# Notebook: a two-helix minibinder against an AraC family regulator

The target is an AraC family transcriptional regulator from Listeriaceae; the sequence used may be one domain of it.

Target sequence: PKKEAATSSKTSGEHKEIKQAIRYIKKNIHRSITLEEVANHVYLSPFYLSKLFKNELNINFINYVNEQKMLYAKEQLEKSDWAVHTIAKNLGFSRASYFCKVFKKEFKMTPKEYRDSLK

Starting binder, 68 residues: MQEEARAEIMAIIGDFLDMMNEIRSQAQQSREQGDPNDRSIRQLMRMFEQAFAEFYRKLAEALRRQQQ

Computed backbone of the complex, before any changes:
């Protein structure tokens, strides 16, 4: 044995790549993010990065990104008076209707309902 | 020995199927967002090609080792 992440055991190298991927996602939360671009950033194939998200975080890549975006959206609903469609656009959602669908799935209410419940 | 080879092959197949599920999820999101352009299709095709190449390579290596 070499110190290599390609073996079936987890190593510090795998920990490094998942953390780098998460940091990249956070820095680029304002736009559409693909598995391919994140994999390229951390010098992995999309195949291997997808496996890392499943094995390390027990969630597929797309759902992870959407969850992170929904946390950001929740914060913006609390701290700003931006329109829902503006928040959606600033998170890379082409359609506000889809944004609202994802938000409701995560928080069990629409973005408008959430903001209304605060004040 | 035979059991180890079977387990390795099953893991390779499982990894391929997991990637197919990821591709399906991205296709679904693209459809839901109304983003049907050539770029999205080319990206999905590239992901599929990479996954299949990786699957084929790992399977071929596993089978080659079994013959030793």

The structures below and the verdicts on binding were both computed; no affinity was measured in a laboratory.

## Helix 2 beside K51, and the middle of helix 1

Step 1 made one swap in the starting design, K58→Q, in the binder's helix 2. Predicted affinity rose by a large margin, and the swap was carried forward. K58 had sat close to the target's K51, so two positive charges faced each other. Q58 is polar but uncharged, and it made only slight contact with the target's F47. The binder's D18 also lost its salt bridge with the target's K54, yet the prediction still improved strongly. The likely reason is that removing the repulsion between like charges outweighed that loss.

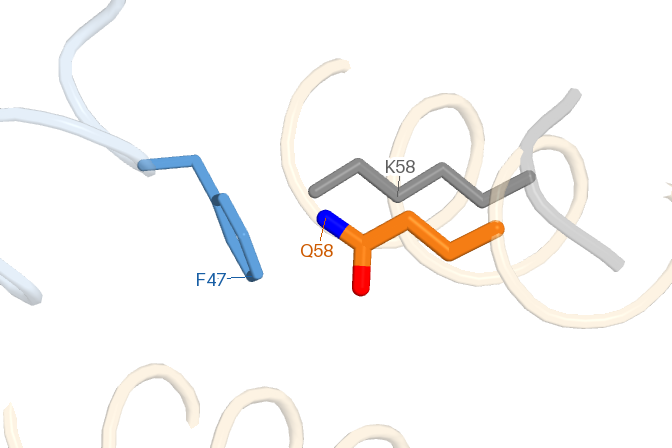
K58→Q near the target's F47, with the old side chain in gray, the new one in orange and the target's residues in blue. Throughout, dashed lines are the polar contacts of just the one model drawn; the text goes by what most predictions agree on, which may be fewer bonds.

Step 2 made two swaps in helix 1 of the binder, M19→F and Q29→H. The pair was predicted to be helpful, a plain gain, and became the best design so far. M19 had packed on the target's F47 alone; F19 packed on P46, F47 and S50. Q29 had hydrogen-bonded to the target's N66 and Y98 and packed on Y98. H29 gave up N66, kept both contacts with Y98 and added packing on I62. Elsewhere, the binder's Q33 gained a hydrogen bond to the backbone of G92, while Q50 stopped packing on P46. A larger aromatic side chain at 19 probably covered more of the target's surface, but the two swaps were not separated here, so neither can be given the credit.

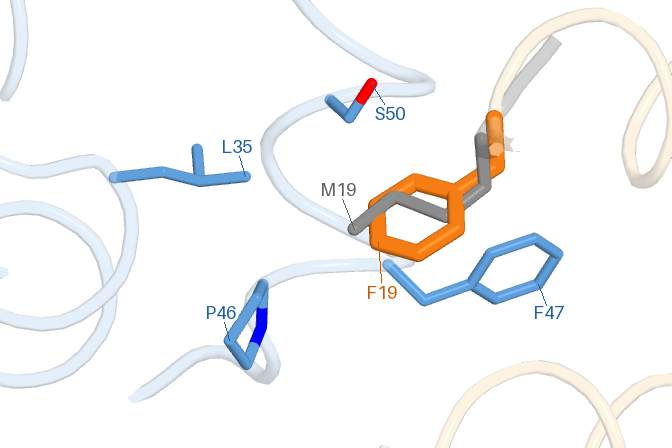
M19→F with the target's L35, P46, F47 and S50.

## Along helix 1 toward the target's 92–95 loop

Step 3 tried Q26→T and H29→V together, both in helix 1. Computed binding was about level, so the best design so far stayed as it was. Q26 had packed on the target's I62, and T26 only grazed it. V29 still packed on I62 but lost everything H29 had shared with Y98. Other contacts moved both ways: D15 now packed on F47 and E22 on S50, while Q33 lost its packing on F93 and its side-chain hydrogen bonds to the backbone of G92 and S94, keeping a bond from its own backbone to S94. The gains and losses may have roughly cancelled. The result suggests that this pair of positions tolerated smaller side chains when changed together.

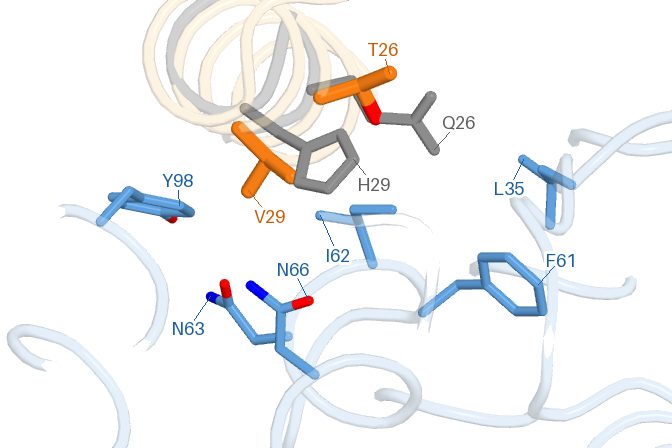
Q26→T and H29→V with the target's L35, F61, I62, N63, N66 and Y98.

Step 4 paired S25→N in helix 1 with E54→D in helix 2. The pair was predicted to be strongly harmful and was dropped. S25 had hydrogen-bonded to the target's N60, but N25 made only faint contact there. E54 had packed on F47, while D54, with the same charge on a shorter side chain, held no steady contact with the target. Losses spread to the binder's E22, which gave up its hydrogen bonds to S50 and to the backbone of F61, along with its packing on N60. New packing by D15 on F47 did not make up for this. The shorter reach of aspartate may have contributed, but the drop cannot be assigned to either swap.

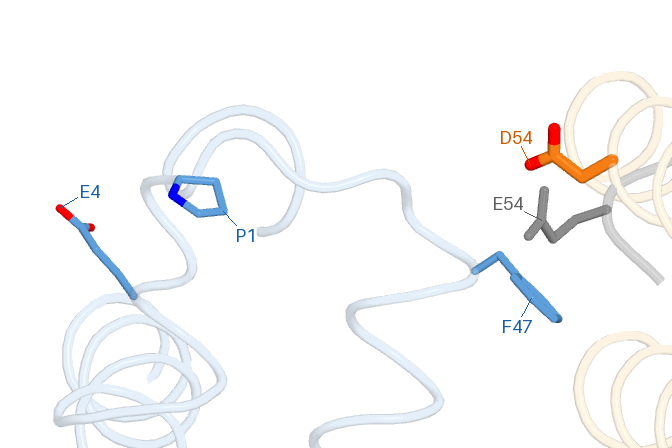
E54→D with the target's P1, E4 and F47.

Step 5 was a single swap, Q33→P, near the end of helix 1. Predicted affinity fell a long way, and Q33 was kept. The side chain of Q33 had hydrogen-bonded to the backbone of the target's G92 and S94 and packed on F93 and Y98. P33 packed on R95 instead. The neighboring binder residues G34 and D35 picked up new contacts with S94 and Y98, but E22 lost its hydrogen bond to S50 and H29 lost its contacts with Y98. Proline's side chain has no polar group with which to replace the lost hydrogen bonds, which probably explains part of the fall.

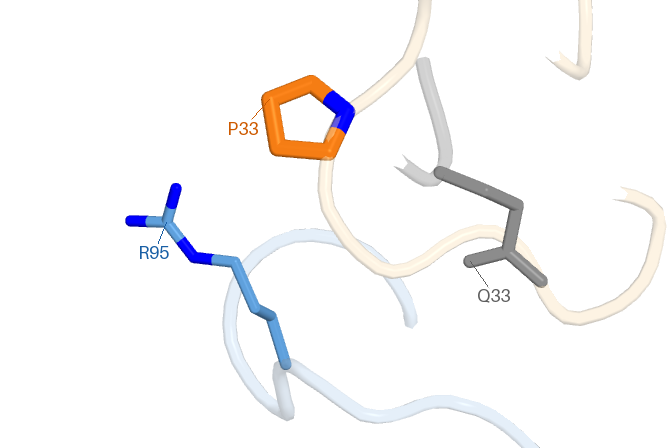
Q33→P beside the target's R95, with the old binder laid onto the new pose.

## Around F47

Step 6 changed two helix 1 residues, F19→M and N21→T. The combination was computed to be unfavorable, and it was not kept. F19 had packed on the target's P46, F47 and S50; M19 packed on F47 only. At position 21, both the old asparagine and the new threonine made slight contact with N60, so little changed there. The binder's Q26 also stopped packing on I62. The narrower contact at 19 is the clearest visible loss, perhaps because methionine lacks the broad aromatic ring, though N21→T was not tested separately.

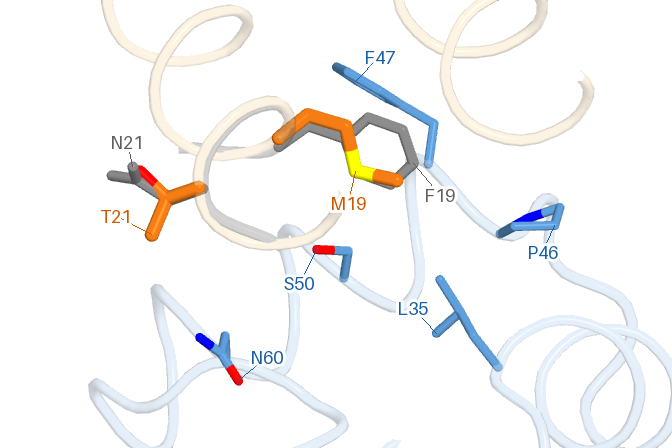
F19→M and N21→T with the target's L35, P46, F47, S50 and N60.

Step 7 moved to helix 2 with E54→G and R57→K. The design was predicted to bind worse, and the best design so far remained in place. E54 had packed on F47, whereas G54, with no side chain to extend, scarcely met it. Neither R57 nor K57 held a steady contact with the target. Q50 regained packing on P46, while Q26 lost its packing on I62. Loss of side-chain bulk at 54 is a plausible cause, but the accompanying swap leaves room for doubt.

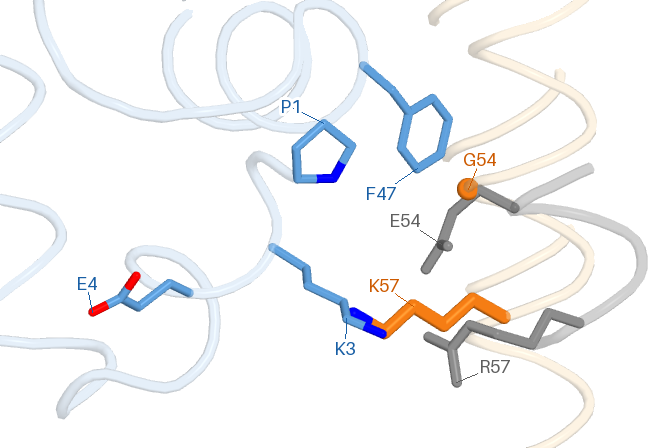
E54→G and R57→K with the target's P1, K3, E4 and F47.

Step 8 returned to position 19 alone, with F19→T. Computed binding went down sharply, and phenylalanine stayed. F19 had been packing on P46, F47 and S50. With threonine there, the prediction did not settle on a dependable placement of the binder, so no new contacts can be read from it. Threonine is smaller, more polar and not aromatic, and it probably could not fill the role of phenylalanine against this surface.

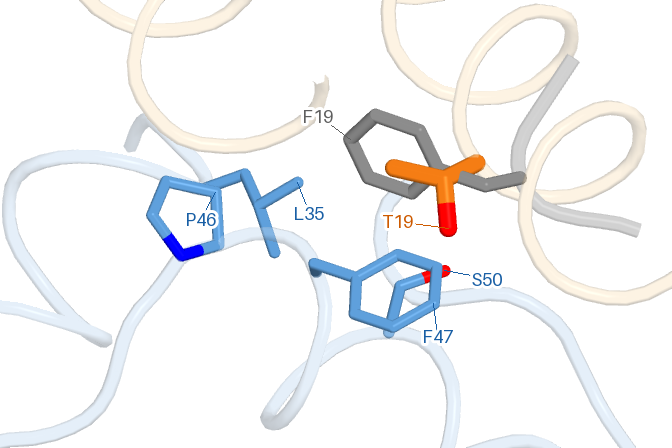
F19→T with the target's L35, P46, F47 and S50.

Step 9 swapped a small helix 2 residue, A51→S. It was predicted to be harmful, a plain loss, and alanine was retained. A51 had packed on F47. S51 kept that packing and added a hydrogen bond to the backbone of F47. D15 and F16 also gained packing on F47, and D18 regained its salt bridge with K54. Against these gains, S25 lost its hydrogen bond to N60, and Q33 lost its hydrogen bonds to the backbone of G92 and S94. The local contacts do not explain the result; the losses farther along helix 1 may have mattered more.

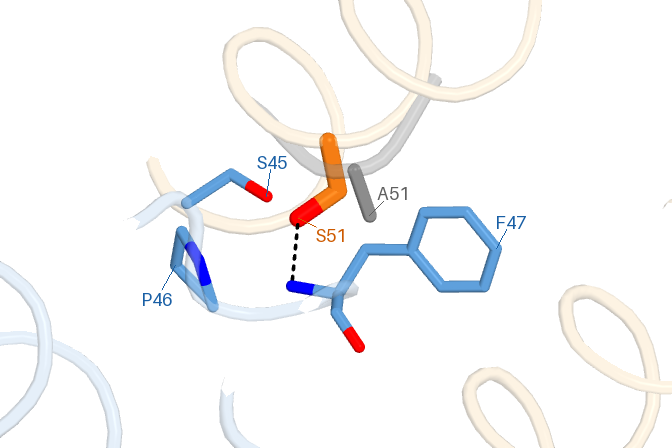
A51→S with the target's S45, P46 and F47, and the old binder laid onto the new pose.

## From I62 to R95

Step 10 put larger or more flexible side chains at two helix 1 positions, Q26→Y and H29→M. Together they were computed to be unfavorable, so neither was carried forward. Y26 packed on the target's L35 and I62 and hydrogen-bonded to the backbone of L35, more than Q26 had done by packing on I62. M29 kept packing on Y98 but lost the hydrogen bond to it and the packing on I62. D18 regained its salt bridge with K54, yet S25 lost its bond to N60 and Q33 its bond to the backbone of G92. The bulk of tyrosine may have come at the expense of those polar contacts, but the pair was not split.

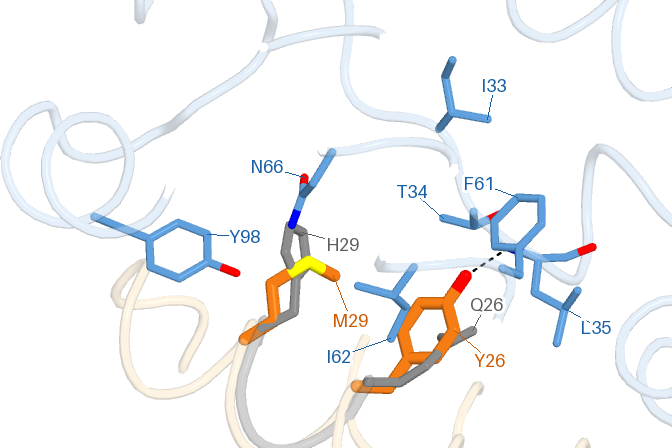
Q26→Y and H29→M with the target's I33, T34, L35, F61, I62, N66 and Y98.

Step 11 tested Q33→F by itself. Predicted affinity fell by a large margin, and Q33 stayed. F33 still packed on the target's F93 and Y98, as glutamine had, but its side chain could not hydrogen-bond to the backbone of G92 and S94. H29 also lost its hydrogen bond to Y98, and E32 its salt bridge with K101. Packing was preserved here while polar contacts were not, which suggests that this position depends on a polar side chain.

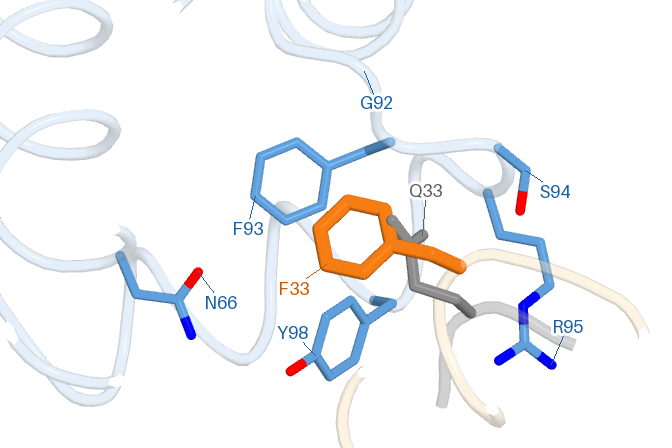
Q33→F with the target's N66, G92, F93, S94, R95 and Y98.

Step 12 tried F19→V as a single swap. The design was predicted to bind far worse, and F19 was kept. Valine is nonpolar, like phenylalanine, but smaller and without a ring. It packed on F47 alone, losing P46 and S50, and Q26 again stopped packing on I62. Being nonpolar was evidently not enough in the prediction; size and aromatic character probably count too.

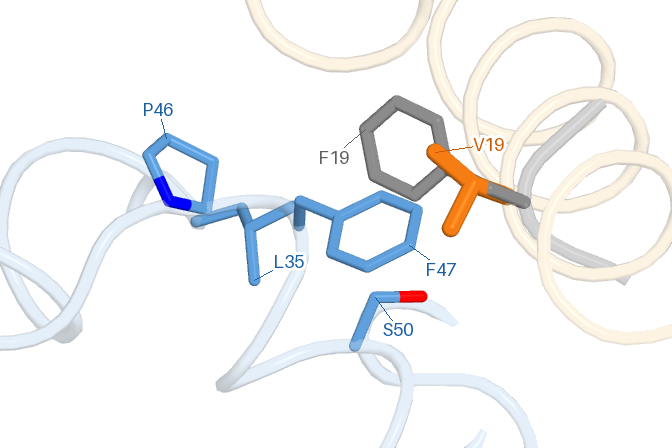
F19→V with the target's L35, P46, F47 and S50.

Step 13 combined two helix 2 swaps, Q43→S and E54→M. Computed binding went down, a plain loss, and both were dropped. S43 hydrogen-bonded to the target's E36, where Q43 had made only slight contact with T34 and E36. M54 packed on F47, just as E54 had. The one loss elsewhere was D18's packing on K54. These contacts do not account for the fall, and it cannot be assigned to either swap.

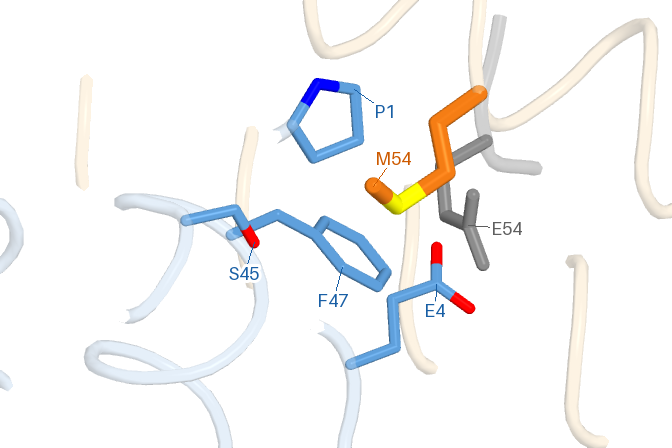
E54→M with the target's P1, E4, S45 and F47.

Step 14 changed the loop between the helices with G34→E. It was predicted to be strongly harmful, and glycine stayed. G34 had only grazed the target's R95. E34 packed on R95 and formed a salt bridge with it, a sensible pairing of opposite charges. The contacts therefore point the other way from the outcome, and the cause remains open.

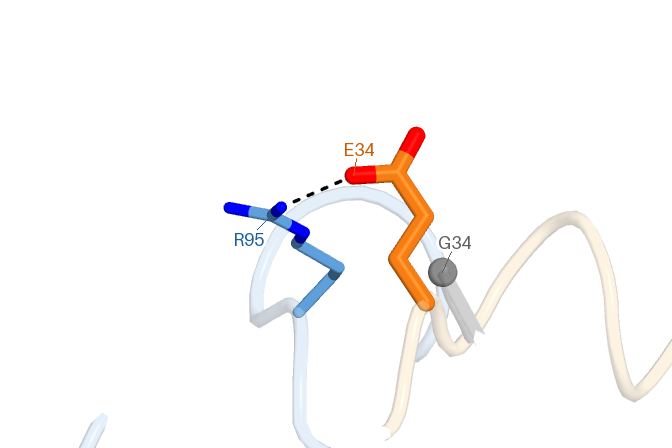
G34→E beside the target's R95.

## The S50 and K54 side of helix 1, and across to Y48

Step 15 joined D18→N in helix 1 with D35→E in the loop. Predicted affinity rose, a plain gain, and both swaps entered the best design so far. D18 had packed on the target's K54. N18 kept that packing and added a hydrogen bond to S50. Neither D35 nor E35 held a steady contact with the target. D15 gained packing on F47 and E22 on S50, while Q26 lost I62. The new polar contact with S50 may have helped, although D35→E was not tested alone.

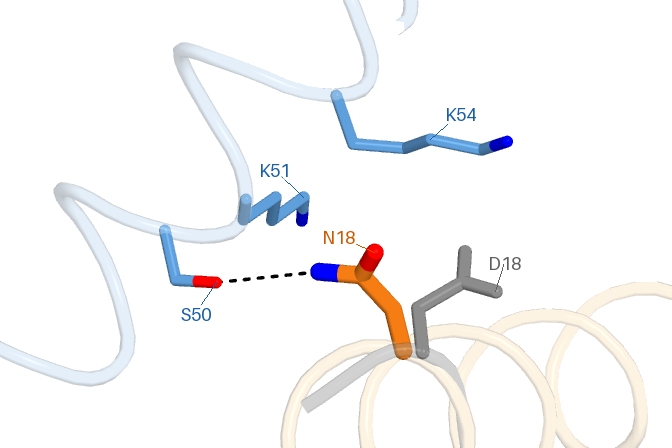
D18→N with the target's S50, K51 and K54.

Step 16 placed F16→H in helix 1 and E54→M in helix 2. The pair was predicted to be harmful, a plain loss, and was not carried forward. H16 touched F47 as lightly as F16 had. In the best design so far, E54 packed on F47 and Y48 and hydrogen-bonded to Y48; M54 kept only F47. F19 also lost packing on L35, while E35 gained a hydrogen bond to S94. Methionine's lack of a charged or strongly polar end may explain the lost bond to Y48, but the two swaps cannot be told apart.

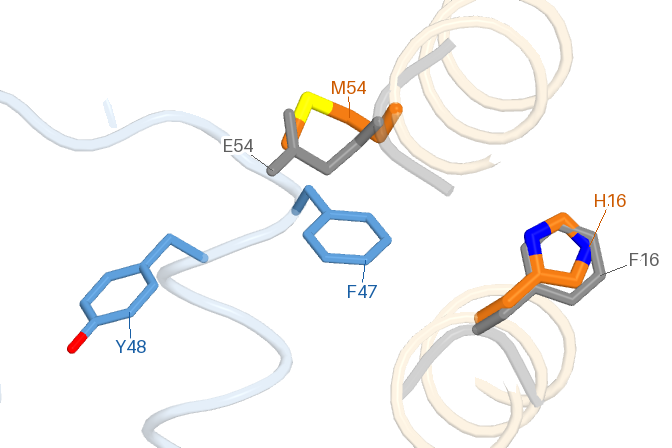
F16→H and E54→M with the target's F47 and Y48.

Step 17 was a single helix 1 swap, E22→S. The design was computed to bind worse, and E22 remained. E22 had hydrogen-bonded to S50 and to the backbone of F61 and I62, and had packed on S50, N60 and F61. S22 retained only the hydrogen bond to S50. Serine is polar but much shorter, so it probably could not cover the same stretch of the target.

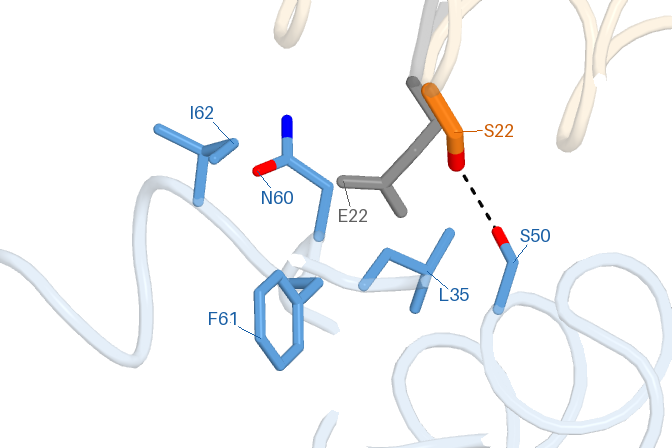
E22→S with the target's L35, S50, N60, F61 and I62.

## The whole interface

The overall best was the design from step 15, carrying K58→Q, M19→F, Q29→H, D18→N and D35→E. It was predicted to bind far better than the starting design, though whether it binds in reality is unknown.

Final binder sequence: MQEEARAEIMAIIGDFLNFMNEIRSQAQHSREQGEPNDRSIRQLMRMFEQAFAEFYRQLAEALRRQQQ

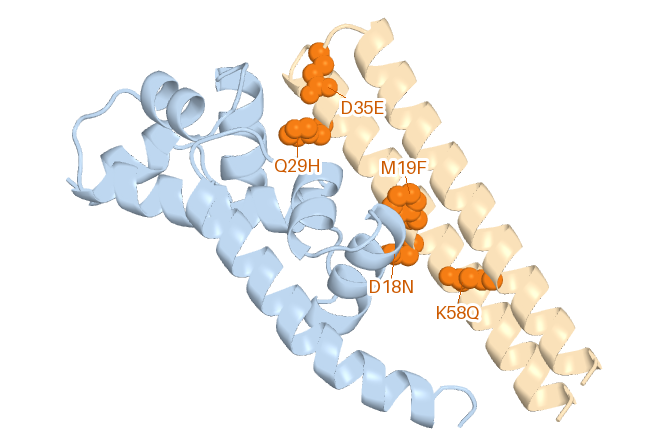
The whole final complex, with the target in pale blue, the binder in pale orange and the side chains that differ from the start as orange spheres.

## What this target wants from a binder

The predictions favor a large aromatic side chain at binder position 19, against the target's L35, P46, F47 and S50. Threonine and valine each failed there alone, and methionine did worse alongside another swap. At 33, they favor glutamine, whose side chain reaches the backbone of G92 and S94 while packing on F93 and Y98; phenylalanine kept the packing but not the predicted strength. At 22, they favor glutamate over the shorter serine, beside S50 and the 60–62 stretch.

Near K51, an uncharged side chain at 58 is favored over a positive one. Asparagine at 18 looks promising beside S50 and K54, but it was tested only with D35→E. Glutamate at 54 is the cautious choice: aspartate, glycine and methionine all came with lower predictions, though always in pairs. Positions 26 and 29 accepted threonine and valine together, but not tyrosine and methionine together.

Small residues are best left at 51 and 34, where serine and glutamate, respectively, lowered the prediction despite adding contacts. That is the broader caution: a new hydrogen bond or salt bridge did not guarantee better predicted binding if the rest of the interface paid for it, or if the cause lay outside the visible contacts.